The target is the Cupin type-2 domain-containing protein from Pezizomycotina, and the sequence shown may be one domain of it. The binder is a minibinder of 91 residues.

Target sequence: MSSNTPTTAVAATRAMPSADSNPRVVATTHAPDGTSIFSADSEVPLFYPFGPAISSFAVFDMRGAVPVNNQEATGEYASTIPRCPPGGVIFCVTNIPGNYSVPMHRTLSIDYAVVLTGEIVIKLDNGDEKTVLTGEYIIQGGANHQWINRTNETCRIVVVMVSADKVKLADGTELEQTVLKRE

Starting binder, the first parent sequence: MLEELIELLKEEAEEAAKENGPGYVELEDGTIYALNYKHAILTVFKLDENGLPVIVEDWEEYLSEDFSEEEIERLKEAAEELSEELIEKYQ

Predicted starting complex, target first:
Amino acid sequence: MSSNTPTTAVAATRAMPSADSNPRVVATTHAPDGTSIFSADSEVPLFYPFGPAISSFAVFDMRGAVPVNNQEATGEYASTIPRCPPGGVIFCVTNIPGNYSVPMHRTLSIDYAVVLTGEIVIKLDNGDEKTVLTGEYIIQGGANHQWINRTNETCRIVVVMVSADKVKLADGTELEQTVLKRE
Amino acid sequence: MLEELIELLKEEAEEAAKENGPGYVELEDGTIYALNYKHAILTVFKLDENGLPVIVEDWEEYLSEDFSEEEIERLKEAAEELSEELIEKYQ
């Protein structure tokens, strides 16, 4: 972990983050004697796995199981698309560029999210939509949903995804996660 | 087989282009192909031990273990042709 990356906010009055900025993450851990210490204070570079004008991400932390073992350090996820690991948890941001829609999908997770910049439409498979504004909260309970950015500005959403069981219907049908696989 | 992959990618990219998204194909071996048609960017990912897609930095070298140089060039050409077609159709 390095702290040699310059930031204007550290040297003077810190500028407010934008959807284009690399998120700053402050993390804590323990010294060998149990004393609480800071383990990191760094910017997480945005990852653009699909190139321009499509979603970008920053994964802050991923744990493969809950309860989490706080004696283990977080990994490095600079080139990783966020997915919730089965039995685990992931903490990330997603940036949804203007005039872009994330395809309709379901994940096997409950997602706790906040819109940090911009706004986003959540559309469900029943056709209903809700617009969520900056500073508002989302609980995505494994629904089949679509994120739609109808504005010209990037929307940044912070998300904690916690692994969840499949929803079982009364007739025994289980709602599956979205996959695009060929046998 | 490469031709099946190209056909799957064309199908998925056509559907995704209607919503300005990447064509996305995940194969059974955990390899993922994504095409950003507006920029003709083909990206390859491999699932890690926790099931997270991680970018393959030099995907041409990665695929050279299973595909010939000619097949890789065909994939690149197919991605470019598909991108041009979709740009024209959806712009």

Every structure and every change in binding described here is a computational model's prediction, not an experimental observation.

## Variant 1: position 54

The change is p.Val54Ile, in strand 4 of the binder. It comes out behind in the prediction, so the parent sequence stands. Val54 only grazes the target's Ser79 and Thr80, and Ile54 does the same. Elsewhere, the binder's Tyr24 loses its hydrogen bond to the target's Arg83. The extra methylene brings no new contact, and the contacts at position 54 do not explain the drop.

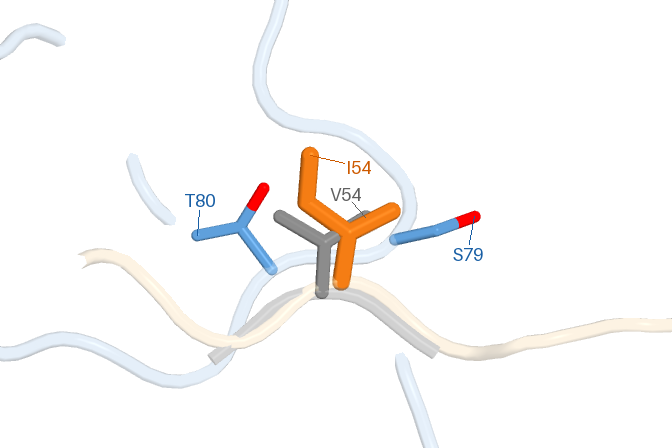
p.Val54Ile, with the old side chain in gray, the new one in orange and the target's Ser79 and Thr80 in blue. Dashes in these pictures mark polar contacts in a single prediction; the text follows the consensus of the predictions, so the two can differ.

## Variant 2: positions 26, 45, 53 and 54

Four changes are made together: p.Glu26Phe in strand 1, p.Phe45Trp in strand 3, and p.Pro53Thr and p.Val54Ser in strand 4. The variant comes out far behind in the prediction and is not carried forward. In the parent sequence, Glu26 forms a salt bridge with the target's Arg83, Phe45 lies against the target's Pro49, Phe50 and Ile81, and Pro53 contacts Ile81 and Arg83. The model finds no reliable placement for the variant, so its contacts cannot be compared. Giving up the negative charge beside Arg83 is a plausible cost, but the loss cannot be assigned to any one change.

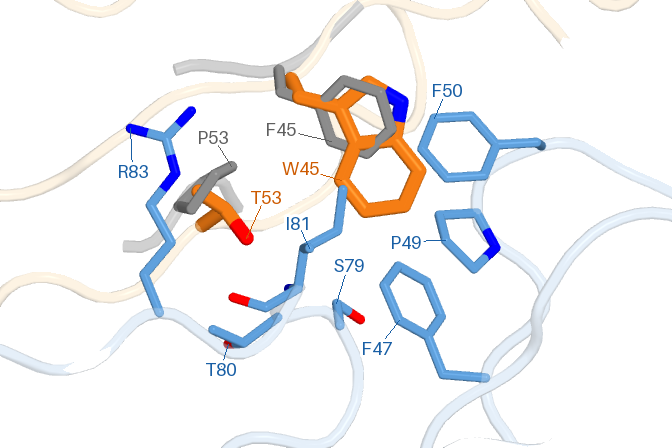
p.Pro53Thr and p.Phe45Trp laid onto the earlier design's pose, with the target's Phe47, Pro49, Phe50, Ser79, Thr80, Ile81 and Arg83.

## Variant 3: position 53

Here p.Pro53Gln is made alone, in strand 4. It comes out far behind in the prediction, and the parent sequence is kept. Pro53 rests against the target's Ile81 and Arg83, and its backbone shares a hydrogen bond with the backbone of Ile81. With Gln53, the model no longer settles on a trustworthy pose. One likely reason is polarity: glutamine puts an amide where a compact, apolar ring had faced Ile81.

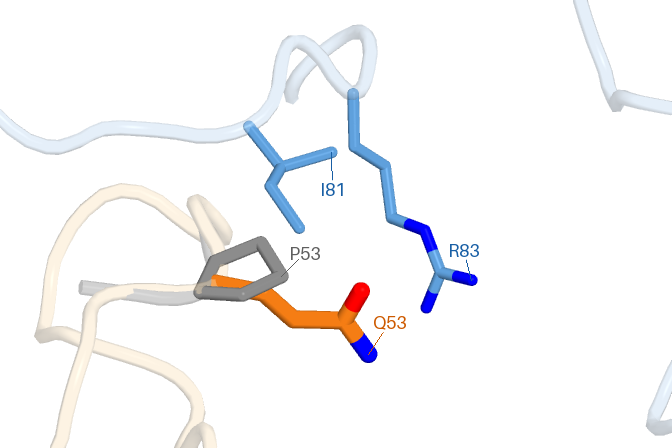
p.Pro53Gln beside the target's Ile81 and Arg83.

## Variant 4: position 36

The change is p.Asn36Leu, in a binder loop. It comes out level with the parent sequence in the prediction and is not adopted. The side chain of Asn36 hydrogen-bonds to the backbone of the target's Phe50 and Pro52, and also touches Ile54. Leu36 gives up those hydrogen bonds but nestles against both Phe50 and Ile54. Apolar contact probably makes up for the lost polar contact. Farther away, Asn20, Tyr24 and His39 each lose a contact, while Glu26, Thr43 and Phe45 each gain one.

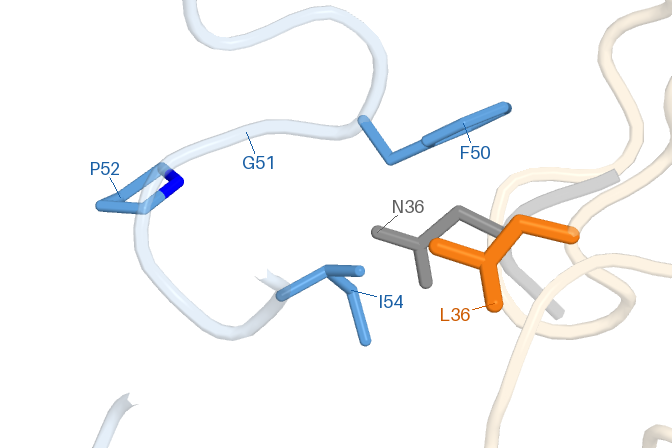
p.Asn36Leu near the target's Phe50, Gly51, Pro52 and Ile54.

## Variant 5: positions 39, 43, 50 and 55

This variant combines p.His39Asp in a loop, p.Thr43Ser in strand 3, p.Asn50Ala in a loop and p.Ile55Ala in strand 4. It comes out behind in the prediction, leaving the parent sequence in place. His39 trades its contact with the target's Pro52 for a light touch on Phe50 as Asp39. Ser43 lacks the hydrogen bond that Thr43 makes to the backbone of Pro49. Ala50 still meets Met62, while Ala55 keeps Phe47 and the backbone pairing with Ser79 but loses side-chain contact with Ser79. All four new side chains are smaller, which may thin the interface, though no single change can be blamed.

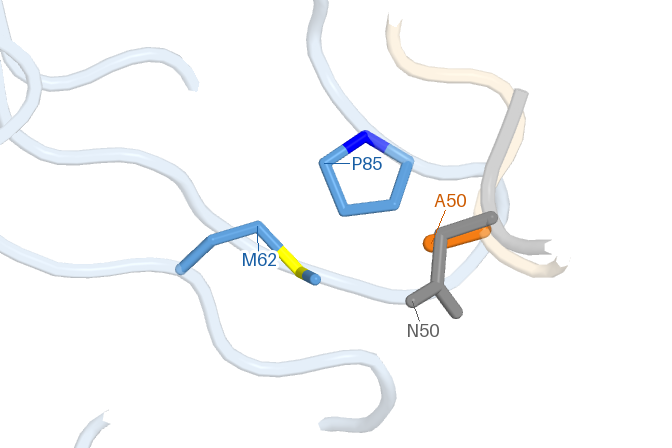
p.Asn50Ala with the target's Met62 and Pro85.

## Variant 6: positions 8, 19, 24 and 45

Four changes arrive at once: p.Leu8Lys and p.Glu19Ile in helix 1, p.Tyr24Glu in strand 1 and p.Phe45Ile in strand 3. Together they come out far behind in the prediction, and the parent sequence remains. Before the changes, Leu8 lies on the target's Arg182, Glu19 hydrogen-bonds to Gln146, Tyr24 reaches Arg83 and Leu180, and Phe45 covers Pro49, Phe50 and Ile81. Afterward the model offers no dependable pose. The variant removes two aromatic rings from the interface, which may contribute, but the separate effects are unknown.

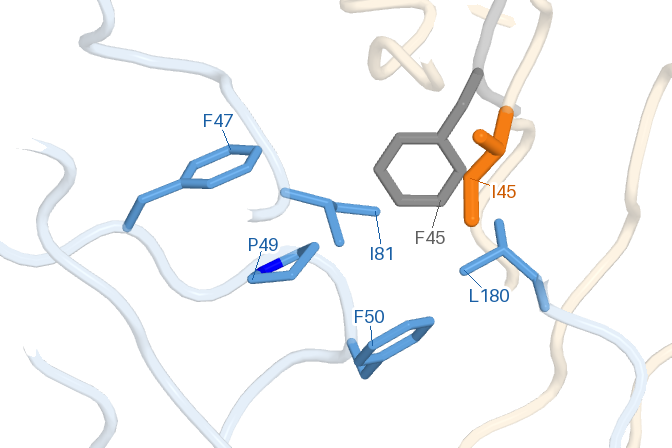
p.Phe45Ile with the target's Phe47, Pro49, Phe50, Ile81 and Leu180.

## Variant 7: position 43

The change is p.Thr43Met, in strand 3. It comes out behind in the prediction and is set aside. Thr43 hydrogen-bonds through its side chain to the backbone of the target's Pro49. Met43 cannot replace that bond and instead lies against Phe50. Asn20 also loses its hydrogen bond to the backbone of the target's Asn99, and Asn36 its contact with Ile54. The new apolar contact apparently does not repay the lost polar ones.

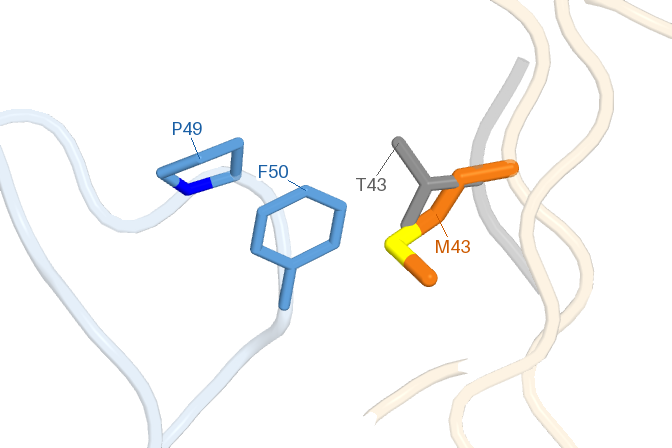
p.Thr43Met near the target's Pro49 and Phe50.

## Variant 8: position 52

In strand 4, the change is p.Leu52Tyr. It comes out far behind in the prediction, so Leu52 stays in the parent sequence. Leu52 fits against the target's Met62 and Thr80. With tyrosine there, no pose is predicted with confidence. The likeliest simple reason is size: the bulkier ring may not fit where leucine does.

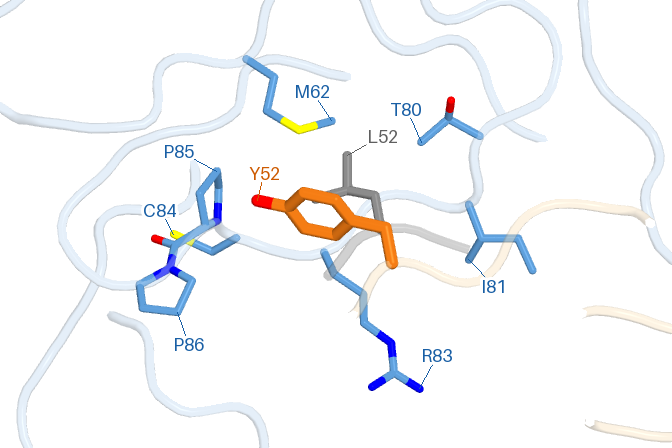
p.Leu52Tyr among the target's Met62, Thr80, Ile81, Arg83, Cys84, Pro85 and Pro86.

## Variant 9: position 11

The change is p.Glu11Arg, in helix 1, and it reverses the charge. It comes out level in the prediction, and the parent sequence is retained. Glu11 forms a salt bridge with the target's Arg182. Arg11 places a like charge near Arg182, yet still lies against it. That contact may offset some of the repulsion.

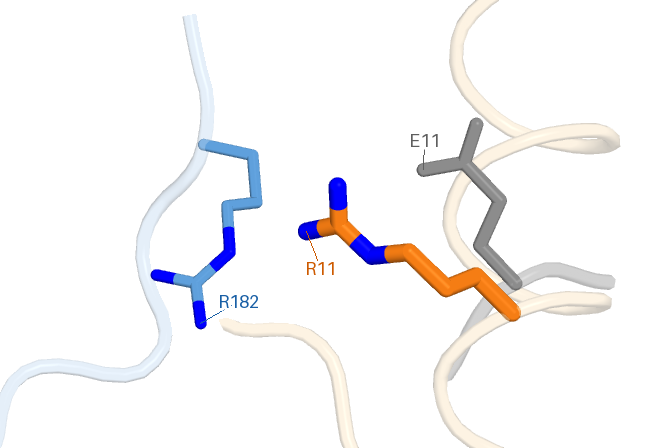
p.Glu11Arg beside the target's Arg182.

## Variant 10: position 11

At the same helix position, p.Glu11Asp keeps the charge but shortens the side chain. This too comes out even with the parent sequence in the prediction, and it is not carried forward. The salt bridge between Glu11 and the target's Arg182 disappears, and Asp11 has no lasting contact with the target, probably because it is too short. With Arg11 also level, this salt bridge seems to count for little in the prediction.

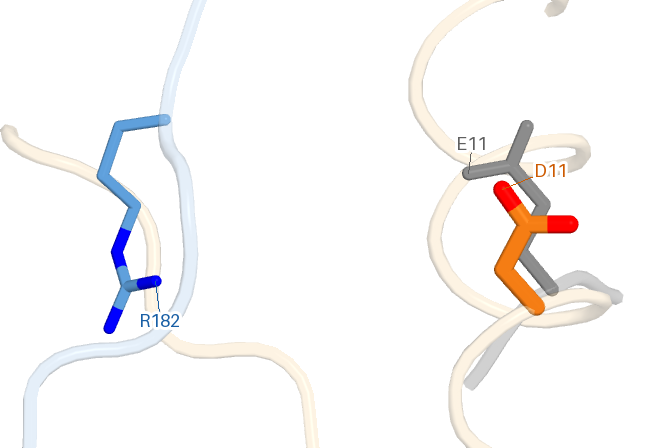
p.Glu11Asp and the target's Arg182.

## Variant 11: position 55

The change is p.Ile55Leu, in strand 4. It comes out ahead in the prediction, and Leu55 enters the parent sequence. Ile55 touches the target's Phe47 and Ser79, and its backbone pairs with that of Ser79. Leu55 keeps Phe47 and the backbone pairing but loses side-chain contact with Ser79. Leucine is as apolar as isoleucine but branches differently, which may suit this spot. The listed contacts alone do not account for the gain.

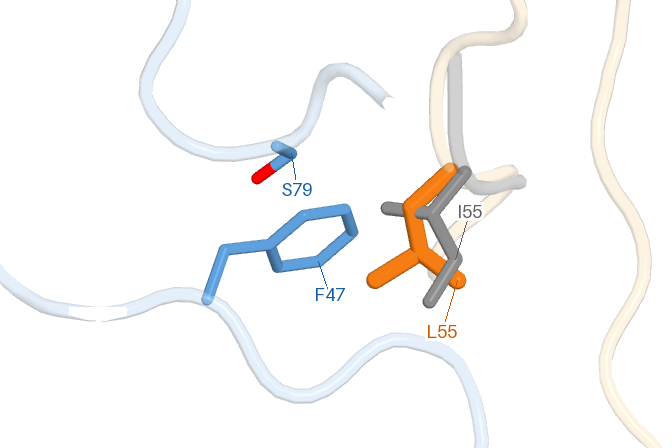
p.Ile55Leu with the target's Phe47 and Ser79.

## Variant 12: position 26

With Leu55 in place, the next change is p.Glu26Pro, in strand 1. It comes out far behind in the prediction, and the parent sequence keeps Glu26. Glu26 forms a salt bridge with the target's Arg83, whereas Pro26 merely brushes Leu180. Glu28 also loses its contact with the target's Glu183, while Pro53 gains one with Leu180. Losing the negative charge opposite Arg83 is a likely part of the cost.

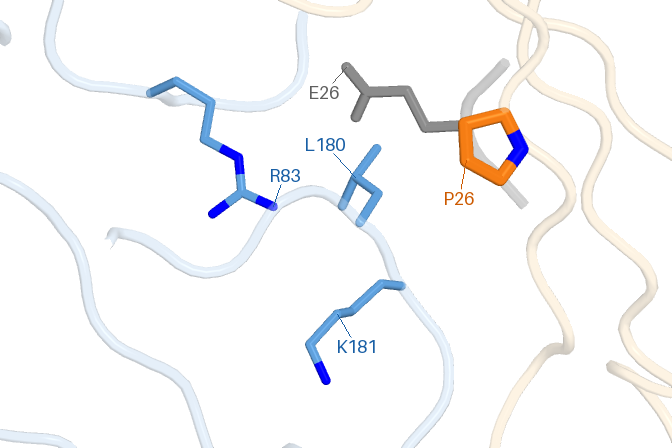
p.Glu26Pro near the target's Arg83, Leu180 and Lys181.

## Variant 13: position 21

The change is p.Gly21Tyr, in the loop after helix 1. It comes out level in the prediction, so Gly21 remains. Glycine has no side chain to offer and only skims the target's Ile54 and Tyr100. Tyr21 lies against Tyr100, Val102 and Pro103. Its larger surface explains the new contacts, but they bring no predicted advantage, and the contacts do not show why.

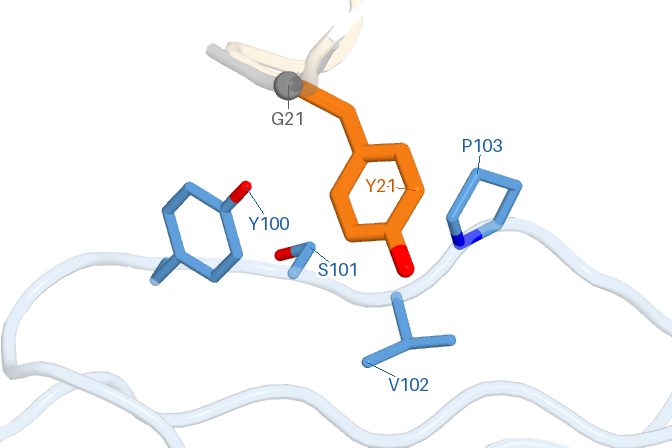
p.Gly21Tyr beside the target's Tyr100, Ser101, Val102 and Pro103.

## Variant 14: position 36

Position 36 changes again, this time as p.Asn36Asp. It comes out far behind in the prediction, and Asn36 is kept. The hydrogen bonds from Asn36 to the backbone of the target's Phe50 and Pro52 vanish, as does its contact with Ile54; Asp36 only skims Phe50 and Gly51. Thr43 also loses its hydrogen bond to the backbone of Pro49. Leu36 came out level without those Asn36 bonds, so their loss alone is a poor explanation. More likely, a negative charge is unwelcome beside apolar Phe50 and Ile54.

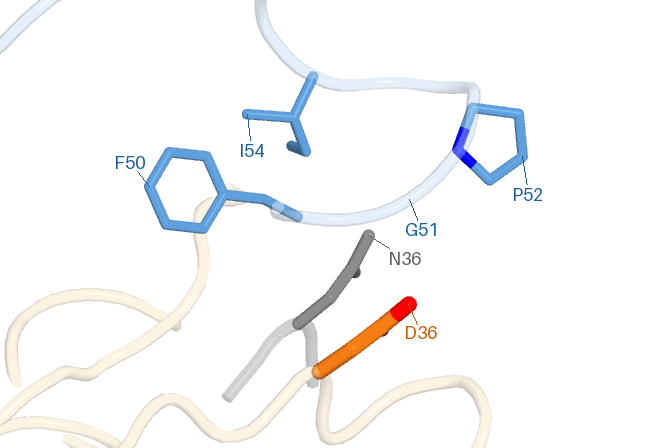
p.Asn36Asp near the target's Phe50, Gly51, Pro52 and Ile54.

## Variant 15: position 47

The change is p.Leu47Trp, in strand 3. It comes out far behind in the prediction and is dropped. Leu47 has only a faint contact with the target's Arg83, and the variant has no pose the model can support. Tryptophan is much larger and may disturb its surroundings, but the contacts do not explain so large a loss.

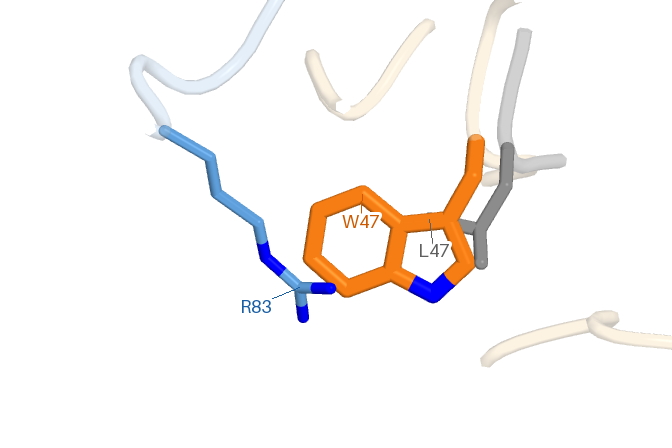
p.Leu47Trp laid onto the earlier design's pose, with the target's Arg83.

## Variant 16: position 8

In helix 1, the change is p.Leu8Tyr. It comes out ahead in the prediction, and Tyr8 joins Leu55 in the parent sequence. Leu8 in this parent only grazes the target's Arg182, whereas Tyr8 lies firmly against it. An aromatic ring offers a broad face that can interact well with arginine's positive charge, a plausible reason for the gain.

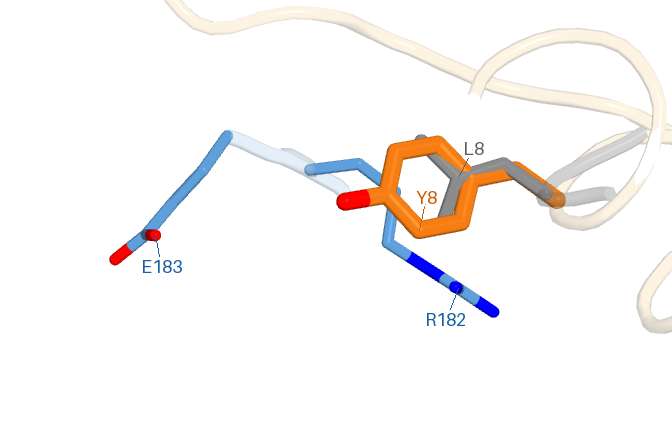
p.Leu8Tyr with the target's Arg182 and Glu183.

## Variant 17: positions 21, 36, 41 and 83

Four changes are combined: p.Gly21Tyr, p.Asn36Tyr and p.Ile41Lys in loops, and p.Ser83Ala in helix 3. The variant comes out ahead in the prediction, and all four enter the parent sequence. Tyr21 meets the target's Pro103. Tyr36 gives up the hydrogen bonds of Asn36 but covers Phe50 and Ile54. Lys41 loses a faint contact with Gly51 and Pro52, and position 83 has no steady contact before or after. Nearby, Asn20 gains a backbone hydrogen bond to Tyr100, and Glu19 exchanges Gln146 for Pro103. Tyr24 and His39 lose contacts with Arg83 and Pro52. The added aromatic surface may help, but the gain belongs to the set.

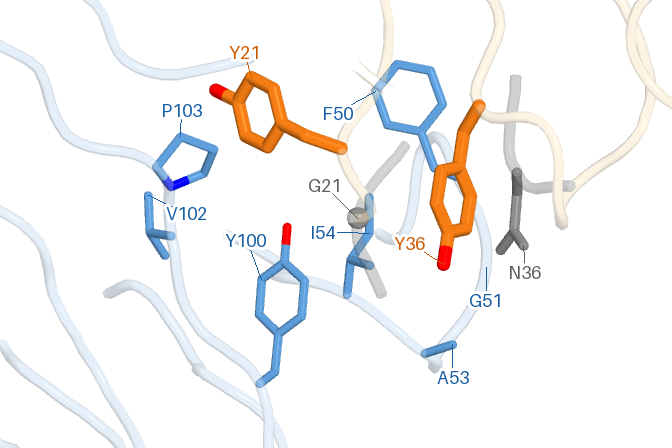
p.Asn36Tyr and p.Gly21Tyr with the target's Phe50, Gly51, Ala53, Ile54, Tyr100, Val102 and Pro103.

## The final design

The last parent sequence is the best overall. It carries p.Leu8Tyr, p.Gly21Tyr, p.Asn36Tyr, p.Ile41Lys, p.Ile55Leu and p.Ser83Ala, and comes out far ahead of the starting binder in the prediction.

Final binder sequence: MLEELIEYLKEEAEEAAKENYPGYVELEDGTIYALYYKHAKLTVFKLDENGLPVLVEDWEEYLSEDFSEEEIERLKEAAEELAEELIEKYQ

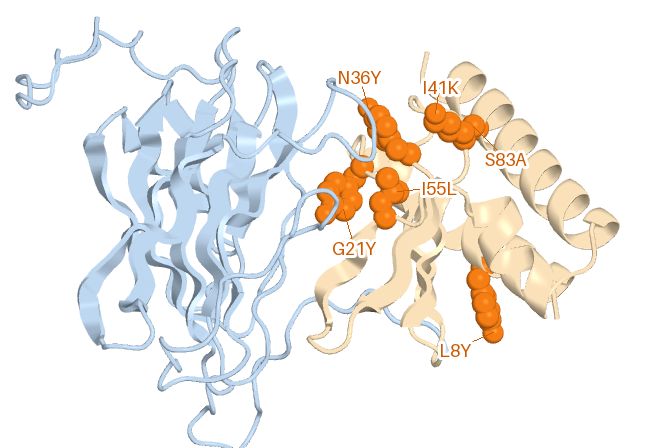
The whole final complex, with the target in pale blue, the binder in pale orange and the side chains that differ from the start as orange spheres.

## What this target wants from a binder

The predictions favor a largely apolar strand surface with charge placed at its edge. In strand 4, they favor Leu52 against the target's Met62 and Thr80, Pro53 against Ile81 and Arg83, and Leu55 against Phe47. Tyrosine at 52 and glutamine at 53 fall far behind, and even the small step from valine to isoleucine at 54 costs something. In strand 3, Phe45 covers Phe47, Pro49, Phe50 and Ile81. It is best kept, though both of its replacements were tested only alongside other changes. Thr43 is preferable to methionine, and tryptophan at 47 is best avoided.

Beside Phe50 and Ile54, position 36 accepts asparagine or leucine about equally and disfavors aspartate. Tyrosine is promising there, but its support comes from a combined variant. The same doubt applies to Tyr21, which comes out level when tested alone.

The target's arginines call for different partners. Arg83 favors a negative charge at position 26, where proline does badly. Arg182 favors an aromatic side chain at position 8, while position 11 tolerates glutamate, aspartate or arginine. A salt bridge in the model is therefore not proof that a residue matters, and a new contact is not proof of a gain.